Client: The target is a ParB-like nuclease domain-containing protein from Cytophagales, possibly just one domain of it.

Target sequence: MNLKAQLLELIKAEELDLLSSHKTLSLPVIERIYKKMRLNLRFGSIQVDKDIILNGHHRYLASRLANFPVDQVPGIKTAAKELIEWQNVELVEDDWDTEAKIRYLNKEDARYNDMSLEELLAKLDTIN

Starting nanobody: EVQLVESGGGLVQPGGSLRLSCTASGMILEFYDIGWYRQAPGNQRELAATIFSYGRIDYADSVKGRFTISRDKNTVYLQMNSLKPEDTAVYYCHLQDEYGPRGLPDYWGQGTQVTVSS

Where is the site?

Consultant: It spans a helical face from Ala100 to Tyr112, loops carrying Phe43, Ile76 and Trp96, and nearby Gln47, Asn55 and Arg59. Numbering is sequential along each chain, not an antibody scheme. All structures and all verdicts on binding are computed, not measured.

Client: Mutated residues are always the binder's, and their partners the target's. The parent sequence is the best design so far. First come arginine 56 to isoleucine and arginine 102 to valine. Arg56 grazes His22 and Thr24, while Arg102 rests on Tyr112. Could these tighten the hold?

Consultant: No, the predicted hold is looser. Ile56 meets Trp96 and Val102 lies against Arg42, Phe43 and Gly44, but these contacts don't explain the decline.

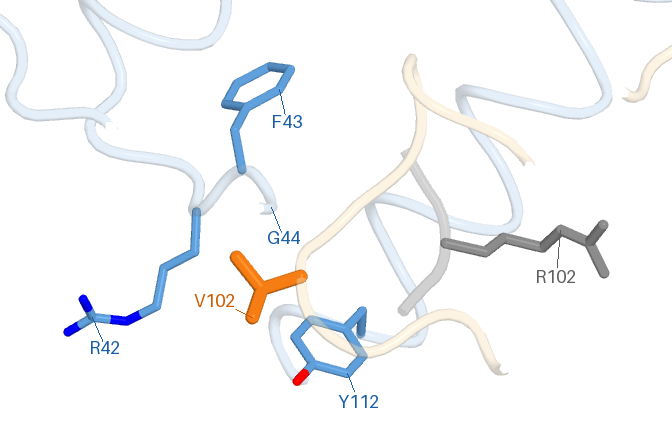
Arginine 102 to valine near target Phe43 and Tyr112, with old side chains gray, new ones orange and target residues blue. Throughout, dashed lines are the polar contacts of just the one model drawn; a bond that most other predictions lack is treated as absent in the text.

Client: Tyr54 hydrogen-bonds to His22 and leans on Trp96; Gly103 skims Gly44. Say whether tyrosine 54 to asparagine with glycine 103 to arginine raises binding.

Consultant: It does in the prediction, giving a new parent sequence. Asn54 makes little contact, while Arg103 lies on Tyr112 despite the like-charged Arg111 nearby. The pose shifts and the binder's framework gains a backbone bond to Ala79, which may help.

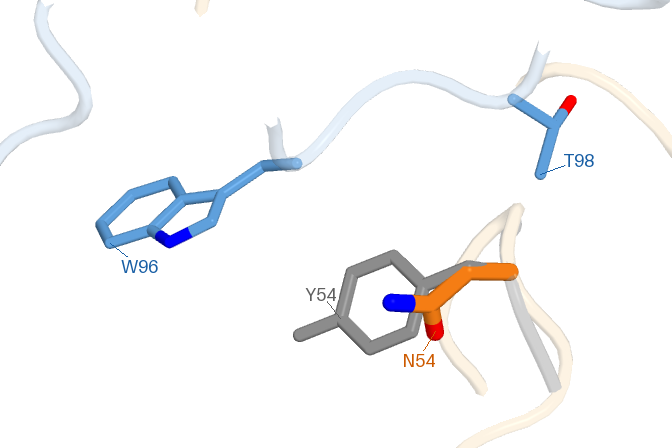
Tyrosine 54 to asparagine beside target Trp96 and Thr98.

Client: Next are tyrosine 32 to asparagine, glutamate 98 to aspartate, arginine 102 to threonine and arginine 103 to aspartate. Tyr32 touches Tyr104, Glu98 bonds to the backbone from Gly56 to Arg59, both arginines touch Tyr112, and Arg102 pairs with Asp109. Is recognition compromised?

Consultant: Yes, predicted recognition suffers. Asp98 keeps the backbone bonds, but Asn32 and Asp103 find no steady partner and Thr102 loses the salt bridge. The shorter side chains probably cover the helix less well.

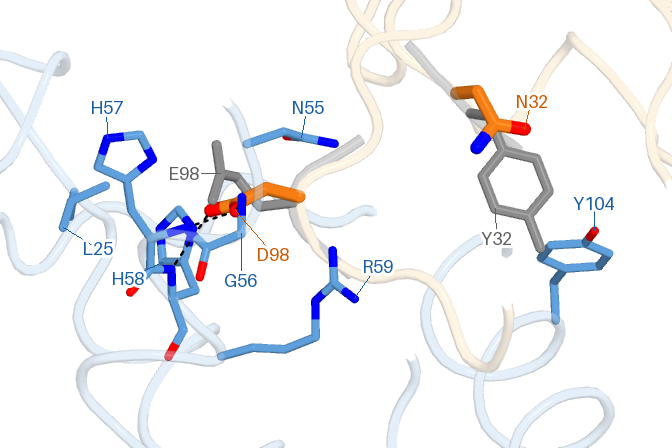
Glutamate 98 to aspartate and tyrosine 32 to asparagine, with target Gly56 to Arg59 and Tyr104.

Client: Asn54 brushes Trp96 and Thr98, and Glu98 holds that same backbone stretch. Assess whether asparagine 54 to arginine with glutamate 98 to aspartate damages binding.

Consultant: It doesn't; modelled binding is stable, and the parent sequence stays. Arg54 reaches Asp94 and Trp96, and Asp98 preserves the backbone bonds. Binder Ser53 loses its bond to Lys101, perhaps offsetting any gain.

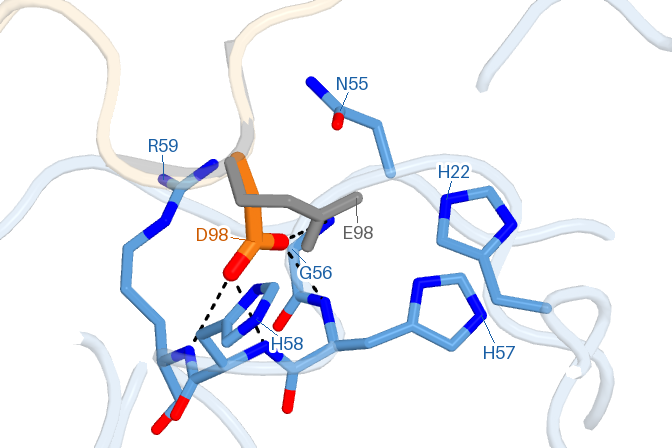
Glutamate 98 to aspartate beside target Gly56 to Arg59.

Client: Take asparagine 54 to arginine, proline 101 to valine and arginine 102 to leucine. Asn54 and Pro101 make only glancing contacts; Arg102 engages Arg42, Phe43, Asp109 and Tyr112. Does this variant bind more tightly?

Consultant: No, predicted binding is weaker. Arg54 pairs with Asp94 and Val101 reaches Tyr112, but Leu102 has no stable partner. Binder Asp97 also loses a salt bridge to Lys101, so the cause may be shared.

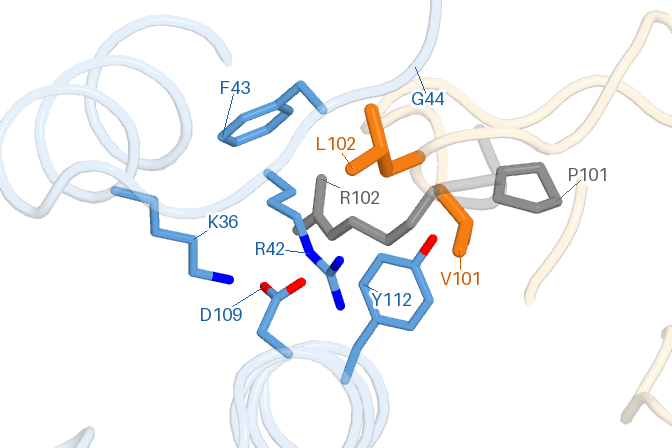
Arginine 102 to leucine and proline 101 to valine near target Phe43, Asp109 and Tyr112.

Client: Ile34 and Ile57 have no steady contacts, Asn54 grazes Trp96, and Arg103 rests on Tyr112. Would isoleucine 34 to methionine, asparagine 54 to tyrosine, isoleucine 57 to threonine and arginine 103 to glycine hurt?

Consultant: Yes, they're predicted to hurt. Tyr54 regains Trp96, Gly103 gives up Tyr112, and the other two stay uninvolved. This undoes the earlier gain, and the shifted pose loses framework contacts with Thr78 and Ala79, a possible cause.

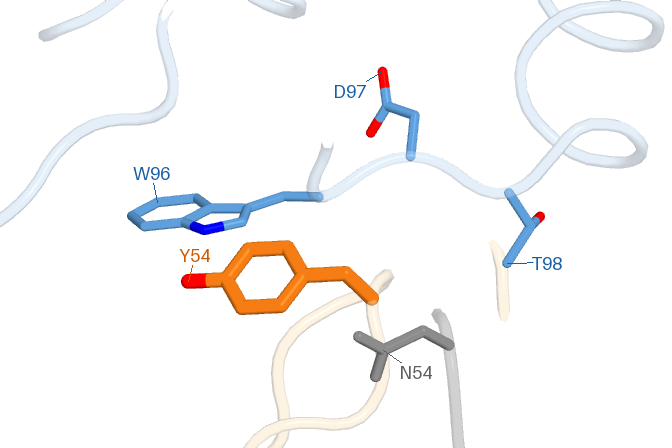
Asparagine 54 to tyrosine beside target Trp96 and Thr98.

Client: Gln96 skims Asn55, Arg102 pairs with Asp109, and Arg103 lies on Tyr112 near Arg111. Could glutamine 96 to arginine, arginine 102 to leucine and arginine 103 to glycine tighten the hold?

Consultant: Yes, the computed hold is tighter, and this becomes the parent sequence. Arg96 hydrogen-bonds to Asn55, Leu102 settles against Arg42, Phe43 and Tyr112, and Gly103 removes a possible repulsion from Arg111. Leu102 and Gly103 each appeared in weaker variants, so context seems to matter.

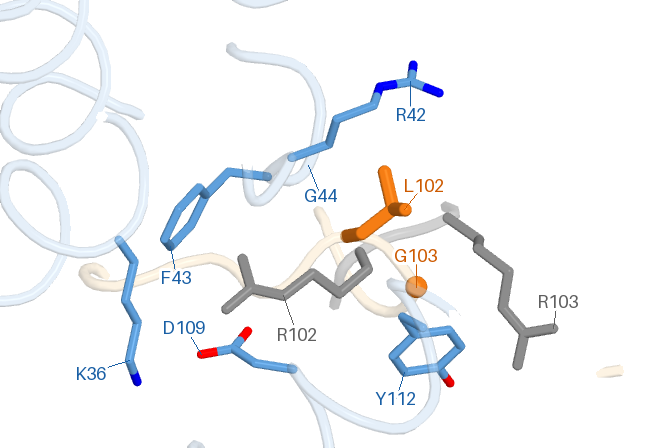
Arginine 102 to leucine and arginine 103 to glycine near target Arg42, Phe43 and Tyr112.

Client: Phe52 has no steady partner, and Pro101 sits on Leu105. Say whether phenylalanine 52 to serine with proline 101 to valine raises binding.

Consultant: It doesn't; it lowers predicted binding. Ser52 remains uninvolved and Val101 meets Glu108 and Tyr112. Binder Glu98 loses His58 and Trp96, which may outweigh that.

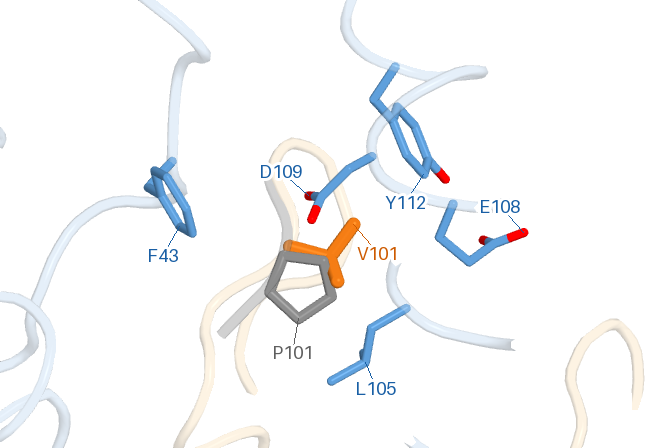
Proline 101 to valine near target Leu105, Glu108 and Tyr112.

Client: Now asparagine 54 to arginine, glutamate 98 to aspartate, proline 101 to valine and leucine 104 to proline. Asn54 brushes Trp96, Glu98 contacts His58 and Trp96, Pro101 touches Leu105, and Leu104 has no lasting contact. Do they compromise recognition?

Consultant: No, predicted recognition improves, so all are carried forward. In a shifted pose, Arg54 rests on Trp96, Asp98 forms a salt bridge with Lys101, and Val101 nestles among Leu105, Glu108, Asp109 and Tyr112. Pro104 has no steady partner but may stiffen CDR3. The other mutations appeared earlier without a gain, suggesting that the combination matters.

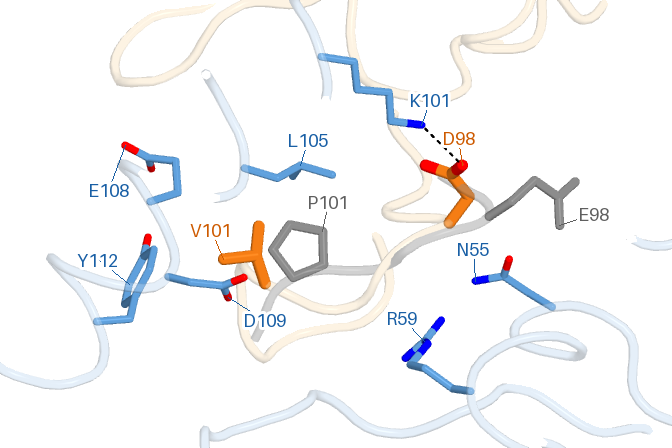
Proline 101 to valine and glutamate 98 to aspartate, with target Arg59, Lys101, Leu105 and Tyr112.

Client: With Arg54 on Trp96 and Val101 against the helix, assess whether arginine 54 to glutamate with valine 101 to methionine damages binding.

Consultant: It does; modelled binding suffers. Met101 keeps the helix contacts and adds a backbone bond to Arg42, while Glu54 largely loses Trp96. An acid may be poorly suited near the target's Asp94.

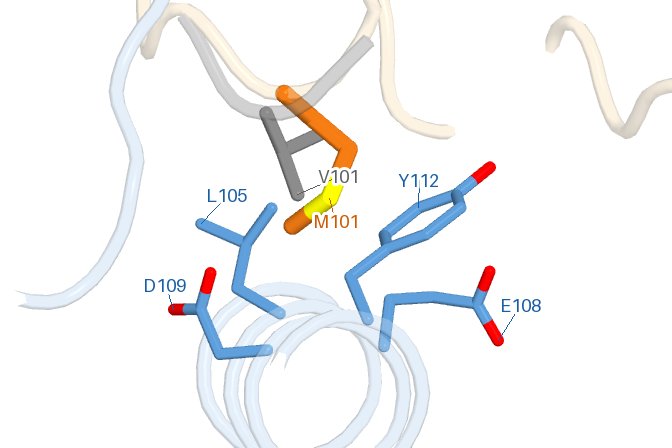
Valine 101 to methionine against target Leu105, Glu108, Asp109 and Tyr112.

Client: Tyr32 bonds to Tyr104, Ser53 bonds to Lys101, and Pro105 and Asp106 contact Gln47. Do tyrosine 32 to methionine, serine 53 to threonine, proline 105 to leucine and aspartate 106 to leucine make it bind more tightly?

Consultant: No, predicted binding is far weaker. Met32 touches Tyr104 without bonding, Thr53 loses its hydrogen bond, Leu105 meets Ser45 and Val73, and Leu106 holds Gln47 through backbone alone. The pose shifts and bonds to Arg59 break, so greasier contacts apparently cannot replace this polar network.

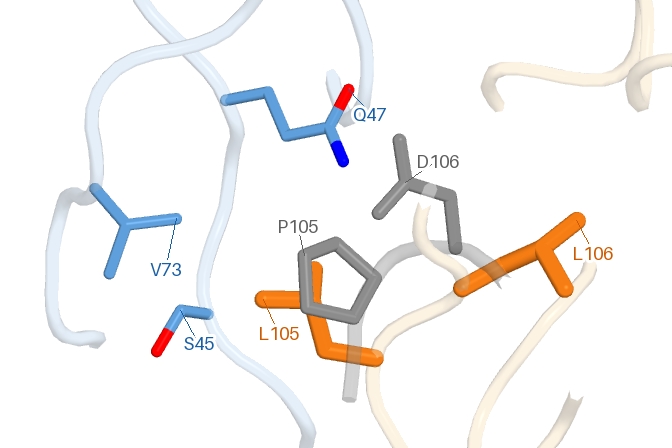
Proline 105 to leucine and aspartate 106 to leucine near target Ser45, Gln47 and Val73.

Client: Tyr32 and Asp106 bond to Tyr104 and Gln47, while Leu102 now only skims Tyr112. Would tyrosine 32 to leucine, leucine 102 to tyrosine and aspartate 106 to glutamate hurt?

Consultant: Yes, they're predicted to hurt badly. No reliable pose emerges, so new contacts can't be read. Losing Tyr32 is a suspect, since every variant replacing it so far fares worse.

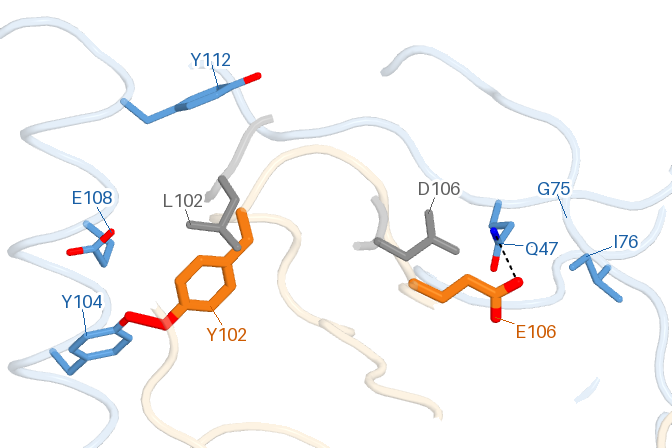
Aspartate 106 to glutamate and leucine 102 to tyrosine, with target Gln47 and Tyr112.

Client: Phe31 lies across Ala100, Lys101 and Tyr104, and Arg54 on Trp96. Could phenylalanine 31 to glycine with arginine 54 to threonine tighten the hold?

Consultant: No, the predicted hold is much looser, and the binder's placement is uncertain. Glycine strips an entire ring from the helix, plausibly the greater loss, since a small residue at 54 was tolerated earlier.

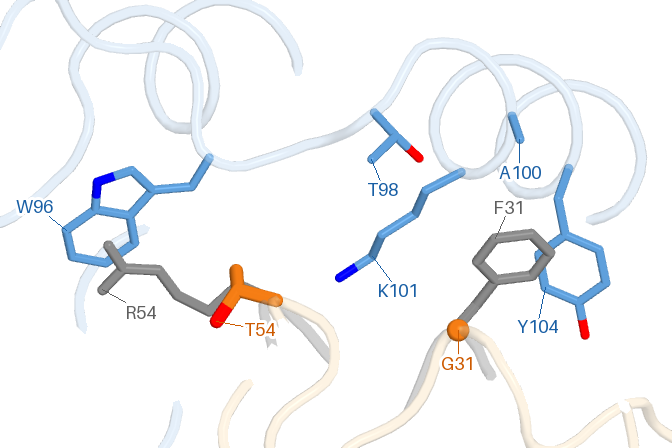
Phenylalanine 31 to glycine and arginine 54 to threonine, overlaid on the earlier pose near target Trp96, Lys101 and Tyr104.

Client: Consider arginine 96 to methionine, tyrosine 99 to leucine, glycine 100 to serine and leucine 102 to phenylalanine. Arg96 touches Asn55, Gly100 bonds to Gly44, and Leu102 grazes Tyr112. Tyr99 sits among Ile33, Phe43 and Leu105, bonding to Lys36, Asp109 and Arg59. Say whether these raise binding.

Consultant: They don't; computed binding falls as the pose shifts. Ser100 bonds to Asp109 and Phe102 gains aromatic neighbours, but Met96 nearly leaves Asn55 and Leu99 keeps only the backbone bond to Arg59. Losing the tyrosine's ring and hydroxyl probably outweighs the gains.

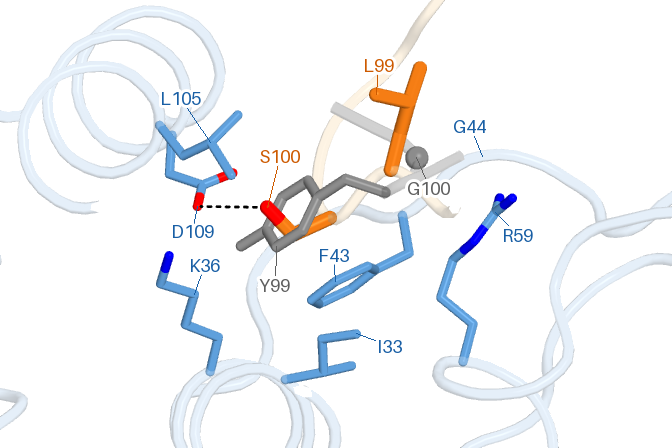
Tyrosine 99 to leucine and glycine 100 to serine among target Lys36, Phe43, Gly44 and Asp109.

Client: Arg54 touches Trp96, Arg96 touches Asn55, Val101 lies on the helix and Leu102 skims Tyr112. Do arginine 54 to asparagine, arginine 96 to glutamine, valine 101 to serine and leucine 102 to threonine compromise recognition?

Consultant: Yes, severely in the prediction. Gln96 keeps Asn55 and Thr102 meets Asp109, but Asn54 barely reaches Trp96 and Ser101 leaves the helix. With the pose shifted, binder Asp98 loses its salt bridge and Tyr99 loses Phe43. Smaller polar residues probably leave CDR3 poorly seated.

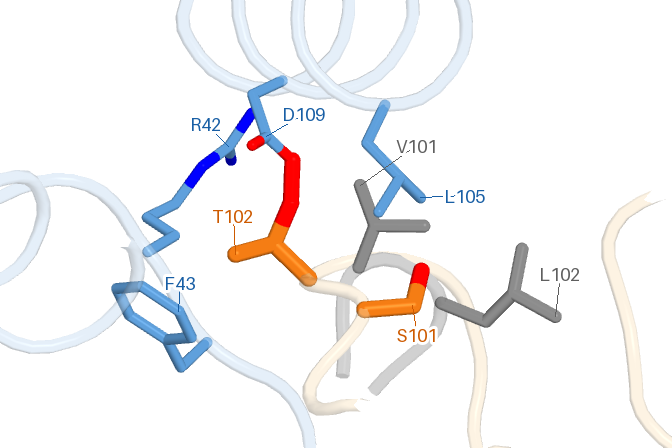
Valine 101 to serine and leucine 102 to threonine near target Phe43, Leu105 and Asp109.

Client: Phe31 covers Tyr104, Arg96 touches Asn55, Asp98 pairs with Lys101, and Gly100 bonds to Gly44. Assess whether phenylalanine 31 to glutamate, arginine 96 to serine, aspartate 98 to isoleucine and glycine 100 to lysine damage binding.

Consultant: They do; predicted binding suffers greatly. The binder docks differently, with Glu31 at Gln47, Ile98 on the helix, Lys100 at Asn55 and Ser96 unpartnered. Removing several anchors together probably forfeits the old fit.

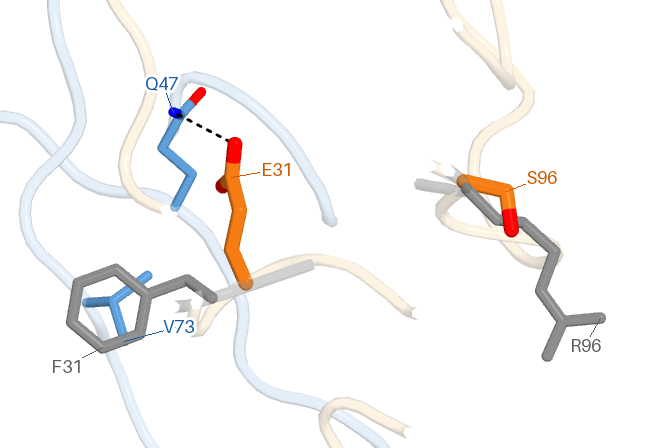
Phenylalanine 31 to glutamate and arginine 96 to serine, with target Gln47 and Val73.

Client: Which design is best overall?

Consultant: The parent sequence from the ninth trial, predicted to bind far better than the start, with a confidently modelled interface. It differs by Arg54, Arg96, Asp98, Val101, Leu102 and Pro104.

Final sequence: EVQLVESGGGLVQPGGSLRLSCTASGMILEFYDIGWYRQAPGNQRELAATIFSRGRIDYADSVKGRFTISRDKNTVYLQMNSLKPEDTAVYYCHLRDDYGVLGPPDYWGQGTQVTVSS

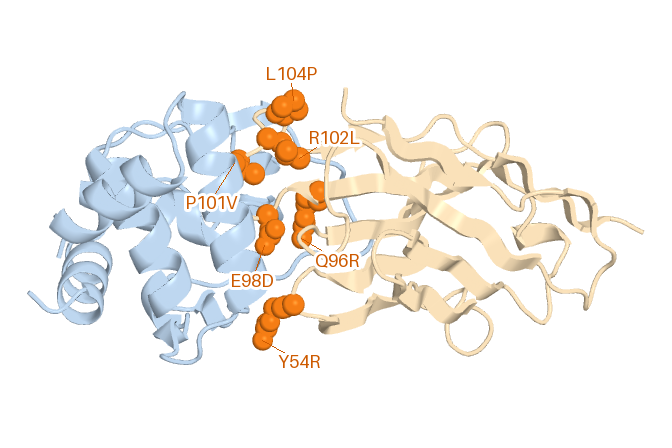
The final complex, with the target pale blue, the binder pale orange and side chains that differ from the start as orange spheres.

Client: What does this target want from a binder?

Consultant: The predictions favor aromatic Phe31 and Tyr32 against the target's Tyr104, Tyr99 offering both ring and hydroxyl between Phe43 and Asp109, and a compact hydrophobic residue at 101 on the helix. They favor glycine at 100 beside Gly44, Ser53 and an acid at 98 facing Lys101, Asp106 at Gln47, and CDR3 backbone bonds to Asn55 and Arg59. Arginines at 54 and 96 suit Trp96 and Asn55, while framework Tyr37 and Trp108 cover Ile76.

They disfavor removing the aromatic anchors, trading polar bonds for greasy contacts, and probably an acid at 54. Since the mutations all come in groups, these preferences are inferences that depend on the neighbouring residues.